# Minibinder design review: dihydrofolate reductase

The target was dihydrofolate reductase from a Rhodospirillaceae bacterium.

Target sequence: MTKMIQGLNLIIVVAIADNGVIGAKGGLPWKISSDLKRVKELTTGKVLLMGRRTYDSIGFPLPNRKTIVLTSDLKFSVPGVSVYRTFSEALVSACYEAIEMGTNQVIAFGGRSIYANAIPLAQTIYKTEVHCSPIGETYFPEYDDAEWTETERQFFPANDKDESAFSFVQLDRKTER

Starting binder: NKLLSFLDSSDNPVLKRIFDDMPSEMQEEMAERFEDFIDSGLSSIELIIAFIEIYVELKKKYR

Folding the sequences together gives this model.
Amino acid sequence: MTKMIQGLNLIIVVAIADNGVIGAKGGLPWKISSDLKRVKELTTGKVLLMGRRTYDSIGFPLPNRKTIVLTSDLKFSVPGVSVYRTFSEALVSACYEAIEMGTNQVIAFGGRSIYANAIPLAQTIYKTEVHCSPIGETYFPEYDDAEWTETERQFFPANDKDESAFSFVQLDRKTER
Amino acid sequence: NKLLSFLDSSDNPVLKRIFDDMPSEMQEEMAERFEDFIDSGLSSIELIIAFIEIYVELKKKYR
Repeated sequence: MTKMIQGLNLIIVVAIADNGVIGAKGGLPWKISSDLKRVKELTTGKVLLMGRRTYDSIGFPLPNRKTIVLTSDLKFSVPGVSVYRTFSEALVSACYEAIEMGTNQVIAFGGRSIYANAIPLAQTIYKTEVHCSPIGETYFPEYDDAEWTETERQFFPANDKDESAFSFVQLDRKTER
Repeated sequence: NKLLSFLDSSDNPVLKRIFDDMPSEMQEEMAERFEDFIDSGLSSIELIIAFIEIYVELKKKYR
């Protein structure tokens, strides 16, 4: 059992429906403005590591953040976006960029493959539970609940700007004894 | 040198670039500290993380 190496923080940021869906064709199957605001607060000044489909659903590099895209597509090139073909290359580059920016935080921003690779290494999951059950094609990877402690939960009802009720949840990796 | 073997076997050009850009004194200390991790049973990804964490510490030291 391998410990997280101290000094770098790999953090997962994800919105997950009650049925496990994180995405569908054409992007997110919900509109939760409060989640977009929280995501901006969590990610500004940081390095974002994401897959090609997640990047395409956003459509542009988010301002005041360093975007790194993992893709095997050799033709993909966007000014200001760093591109790598393997998770290990992308992770190394993300850590390097974080140091240059004066932060020790790297954010796994989706999709499923990025999350699957990040889960064994991440210290924290900032999860938004969206209280709906949409039809979707992409699901958050399975992970061992026993390795994680829920340290924060706050529920919000649906409103005129948030299509569904949702909860902000923080999961922290348990310290190994 | 176990670090050079790791860098070659990882086939990770970003790691190699980071290492090659270090001053010689920093490269030597990097190699010394990384040896503590090679025989510890870490996976390839965990070794990559260890490399980066040592690099972060050394970058503060060798500003």

All structures and binding effects here were model predictions, and experiments might show something different.

## Helix 3

The first mutant, F37Y, added a hydroxyl to a binder ring that had no steady contact with the target. Predicted affinity held level, and the starting design remained the parent. The tyrosine lay against target K3 and I5, but these contacts apparently added little.

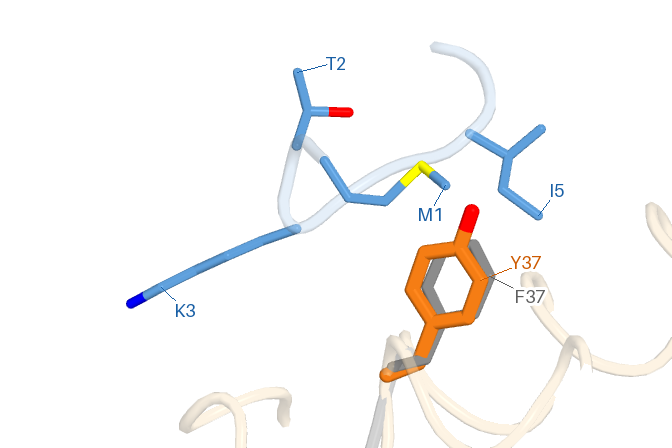
F37Y near target M1, T2, K3 and I5 (blue), with the old side chain gray, the new one orange and the old binder laid onto the new pose. Only one of the repeated predictions is pictured each time, with dashes for its possible hydrogen bonds; a bond that most other predictions lack is treated as absent in the text.

E25A removed a charge from another helix 3 position without a lasting partner. Computed binding was essentially unchanged, and the swap was dropped. The alanine made no contact either, although binder E53 gained a hydrogen bond to the backbone of target I5.

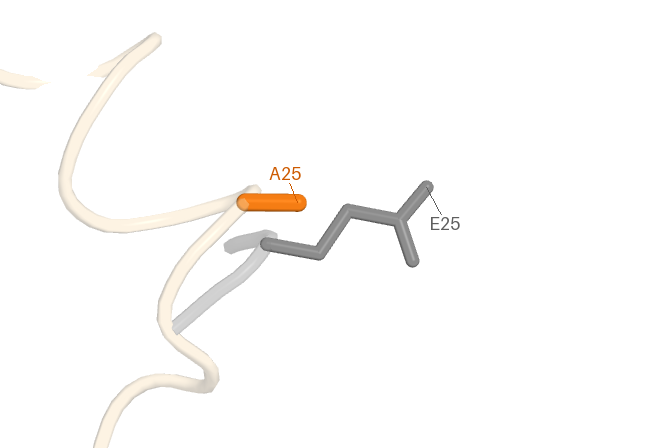
E25A, with no target residue close enough to draw.

## Around target Y96 and I99

Y55K replaced a helix 4 tyrosine that rested against target Y96 and I99. Predicted affinity fell, so the tyrosine stayed. The mutant could not be placed reliably, perhaps because a flexible, charged lysine was a poor substitute for a broad ring on those largely nonpolar side chains.

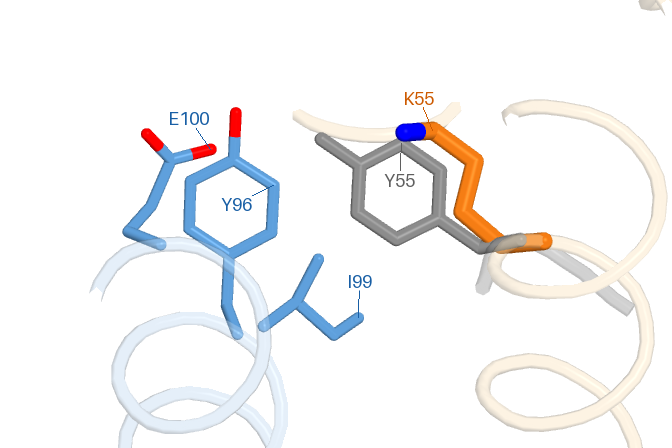
Y55K with target Y96, I99 and E100.

S40M+I52M+V56F changed a loop serine with no steady contact and two helix 4 residues: I52, which touched target L8 and C95, and V56, which touched target I99. The predicted gain was large, and this mutant became the parent. M52 lay against target C95 and Y96, while F56 kept target I99 and reached G7 and L8. M40 found no partner, and binder I48 eased away from target V92. The larger side chains probably filled the space between the target's helix and N-terminal loop better, though no swap was tested alone.

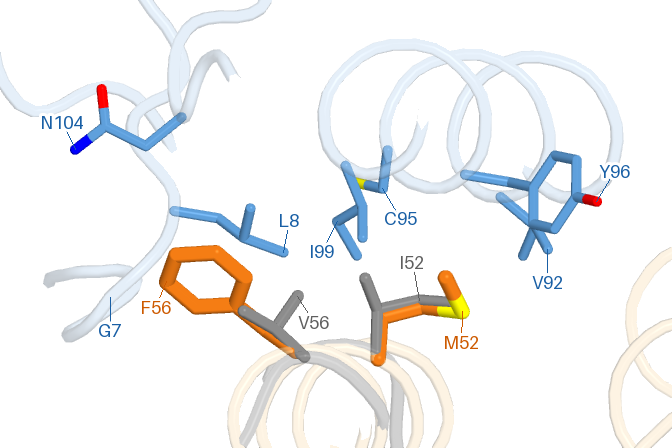
I52M+V56F with target G7, L8, V92, C95, Y96, I99 and N104.

## Helix 1

L7I altered a binder leucine that made no regular contact with the target. It was predicted to be harmless but no help, and was not kept. The isoleucine also lacked a partner, and binder E53 lost its packing against target I5 and Q6 at no evident cost.

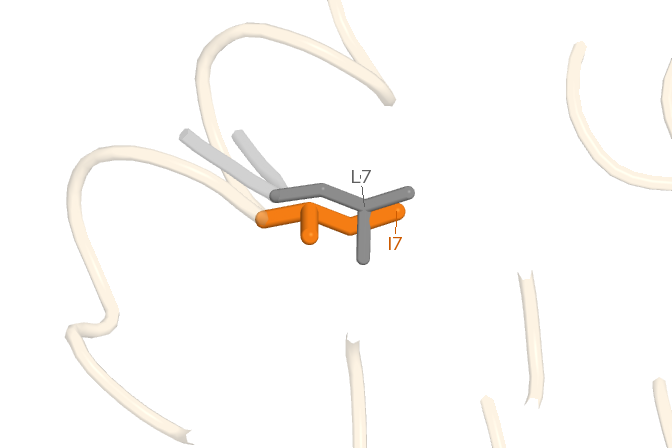
L7I, with no target residue within drawing distance.

## The target's N-terminal loop and neighboring helix

In L15I+E53W+F56Y, the original L15 touched target V92, and F56 touched target G7, L8 and I99. E53 lay along the target's N-terminal loop, hydrogen bonding to the backbone of Q6, G7 and L8. Computed binding went down, and the parent stood. I15 still met target V92, but W53 touched only target G7, and Y56 only target I99. The lost hydrogen bonds and looser hold on the loop were plausible causes.

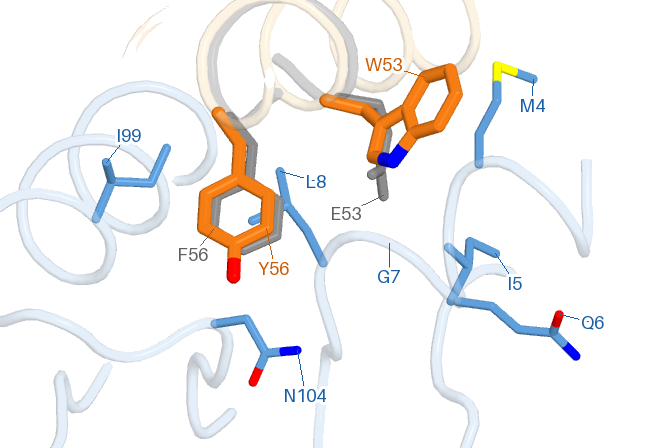
E53W+F56Y with target M4 through L8, I99 and N104.

M52Y+E53S enlarged the methionine beside target C95 and Y96 and shortened the glutamate bonded to the loop. Predicted affinity fell sharply, and both swaps were discarded. No dependable pose emerged. Tyrosine may have been too rigid for the methionine's space, or serine too short to reach the backbone.

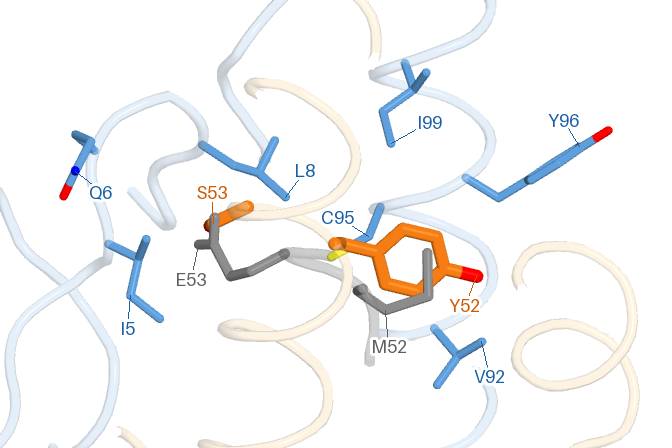
M52Y+E53S with target I5, Q6, L8, V92, C95, Y96 and I99.

V14I+I49V+M52I varied three nonpolar binder residues. V14 touched target Y84, V92 and S93, I49 touched target L91 and L121, and M52 touched target C95 and Y96. A large predicted loss left the parent in place. The binder's position became uncertain, so contacts could not explain the result. Isoleucine had been workable at position 52 in the starting design, which suggested that several small changes in shape had added up.

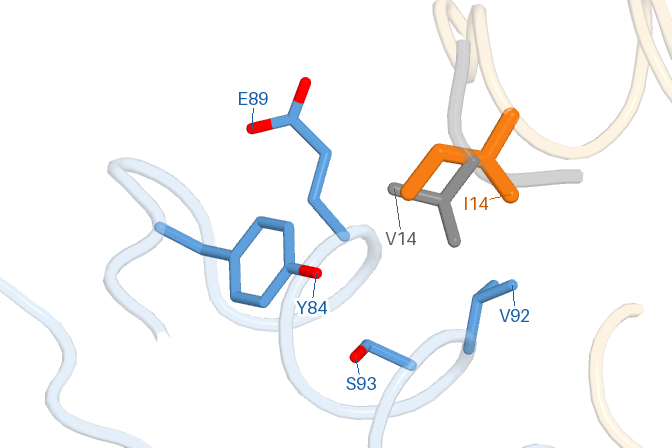
V14I with target Y84, E89, V92 and S93.

Before N12A+I18M+I48W, binder N12 hydrogen bonded to target S88 and touched E89, I18 met target Y96, and I48 grazed target S88 and V92. The combination was predicted to be very harmful and was set aside. It gave no trustworthy pose. A missing hydrogen bond or crowding by tryptophan could have contributed, but the three swaps could not be separated.

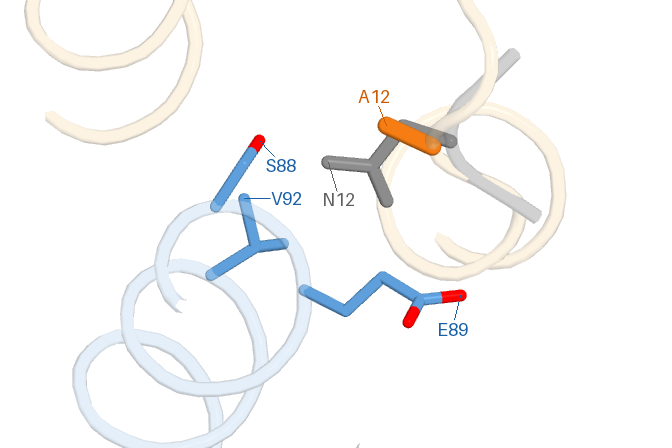
N12A with target S88, E89 and V92, the mutant laid onto the parent's pose.

I49V+E53K trimmed the isoleucine against target L91 and L121 and reversed the charge of the glutamate on the target's loop. Computed binding declined, and neither swap was retained. V49 kept only target L121, and K53 just brushed target L8, with no backbone bonds. Binder N12 gained a hydrogen bond to the backbone of target S88, which apparently did not offset those losses.

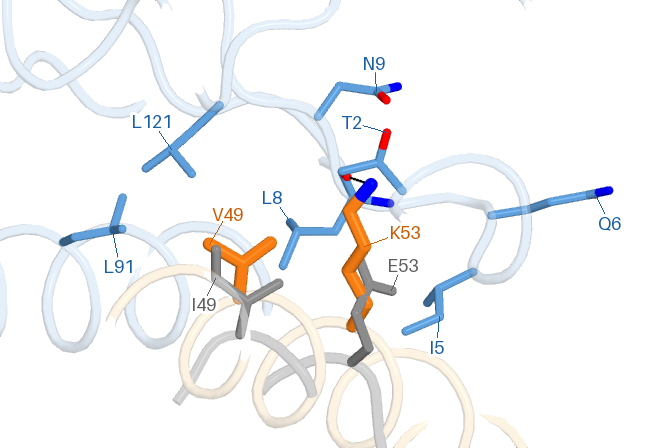
I49V+E53K with target T2, I5, Q6, L8, N9, L91 and L121.

I49F+E53N replaced the same isoleucine beside target L91 and L121 and the same loop-binding glutamate. Predicted affinity rose, making this the new parent. F49 kept both partners and added target L8 and C95, while N53 touched target L8 and held a hydrogen bond to its backbone.

Elsewhere, binder N12 bonded to the backbone of target S88, I45 reached target F87 and M52 reached target V92, though P13 lost target E89 and V14 lost target S93. The ring likely filled a nonpolar hollow more completely while the amide preserved a link to the loop, but neither swap could be credited alone.

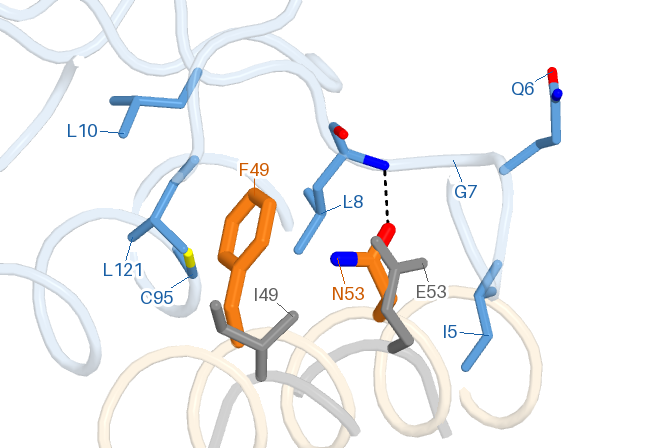
I49F+E53N with target I5 through L8, L10, C95 and L121.

## Along the target helix, from S88 to I99

N12L+I48Y replaced the asparagine that bonded to target S88 and touched E89, along with the isoleucine that skimmed target S88 and V92. The result was a predicted loss, and the parent was kept. Both new side chains lay against target S88 and V92, and L12 also met target E89. Leucine's side chain could form no hydrogen bonds, and the extra packing seemingly failed to compensate.

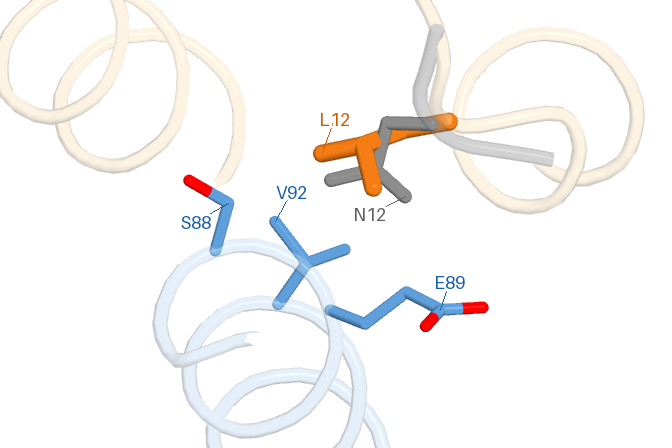
N12L with target S88, E89 and V92.

N53Y+Y55H exchanged the asparagine bonded to target L8 and the tyrosine spanning target Y96 and I99. Computed binding went down steeply, and the pair was dropped. Y53 touched target G7 and L8 without a hydrogen bond, and H55 reached only target I99. Losing a polar anchor and an aromatic contact together probably accounted for the drop.

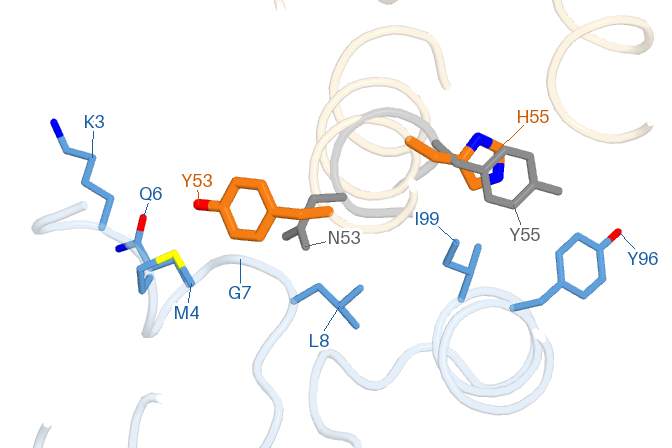
N53Y+Y55H with target K3, M4, Q6, G7, L8, Y96 and I99.

I18V shortened the helix 2 isoleucine that leaned on target Y96. The swap was predicted to be helpful and joined the parent. V18 only grazed target V92 and Y96, but binder P13 and V14 both picked up target E89, and V14 regained target S93. The smaller side chain may have let the start of helix 2 settle closer.

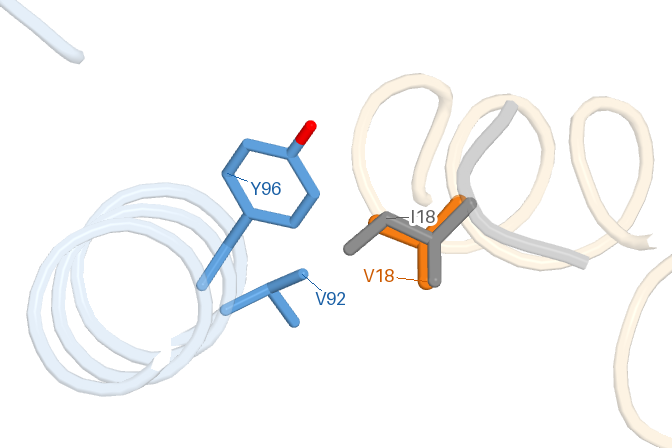
I18V with target V92 and Y96.

V14L+F37M+I48L changed V14, which sat among target Y84, E89, V92 and S93; F37, which by then touched target I5; and I48, in light contact with target S88 and V92. Predicted affinity fell, so none was carried forward. L14 traded target Y84 and E89 for Y96, and M37 had no steady partner. L48 met target S88 and V92 more fully, as V18 did target Y96, but binder N12 lost its contacts with target S88 and E89. The leucines may have displaced that end of the binder.

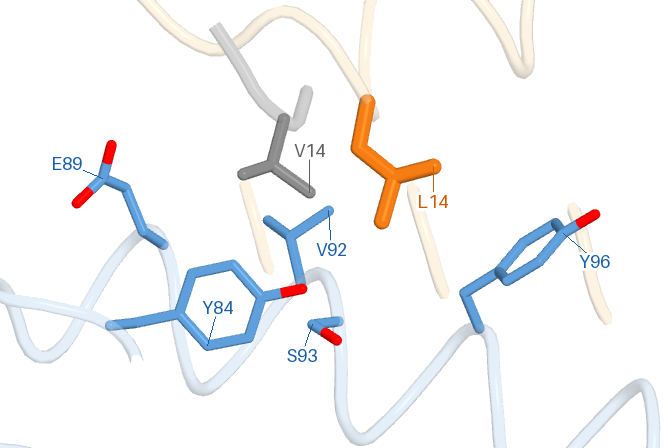
V14L with target Y84, E89, V92, S93 and Y96.

P13K put a lysine at the start of helix 2, where proline had touched target E89. Computed binding went down, and the proline stayed. Despite its opposite charge, K13 formed no lasting contact with target E89, and binder N12 let go of target S88 and E89. Proline's rigidity had probably held the neighboring loop in position.

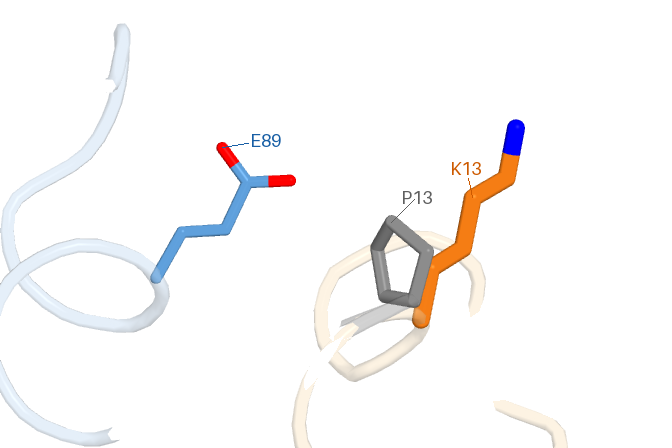
P13K with target E89.

## Beside target L121

E46K reversed the charge of a helix 4 glutamate that only brushed target L121. Predicted affinity stayed about the same, and the parent was retained. K46 lay against target P120 and L121, nonpolar neighbors that presumably had little preference for either charge.

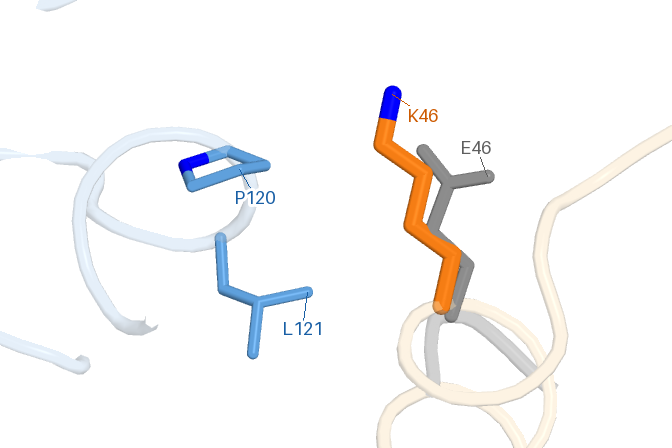
E46K with target P120 and L121.

## The whole interface

The best design carried I18V+S40M+I49F+I52M+E53N+V56F. Its computed binding was far above that of the starting binder, and its interface was predicted with confidence.

Final binder: NKLLSFLDSSDNPVLKRVFDDMPSEMQEEMAERFEDFIDMGLSSIELIFAFMNIYFELKKKYR

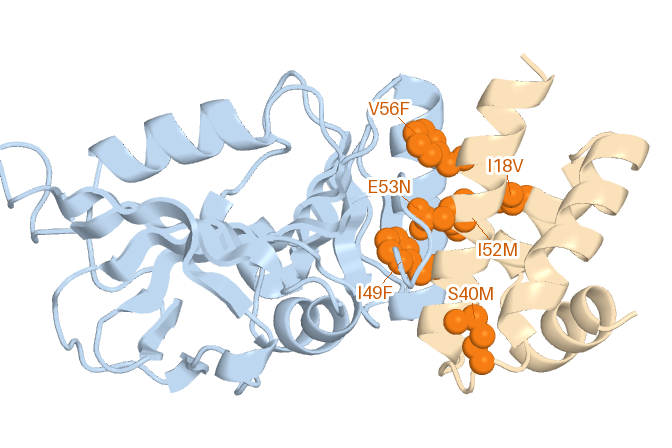
The final complex, with the target pale blue, the binder pale orange and side chains that differ from the start as orange spheres.

The predictions favored large nonpolar side chains along binder helix 4. F49 sat among target L8, L91, C95 and L121, with I45 alongside at target F87. M52 covered target V92, C95 and Y96, and F56 bridged the target's N-terminal loop and I99. The swaps at 49, 52 and 56 all arrived in combinations, so their individual worth remained uncertain. Binder Y55 supplied a ring against target Y96 and I99, and K59 a salt bridge to target E100.

At the edges, the predictions favored hydrogen bonding: asparagine at binder position 12 for target S88, and asparagine or glutamate at 53 for the backbone around target L8. On helix 2 they preferred compact residues, namely P13, V14 and V18, with L15 against target V92.

They argued against lysine at binder positions 13 and 55. From combined swaps only, they also disfavored larger residues at 14, aromatics at 48 or 52, valine at 49, and aromatics, serine or lysine at 53. Single swaps at 7, 25, 37 and 46 made little predicted difference, even where they added contacts.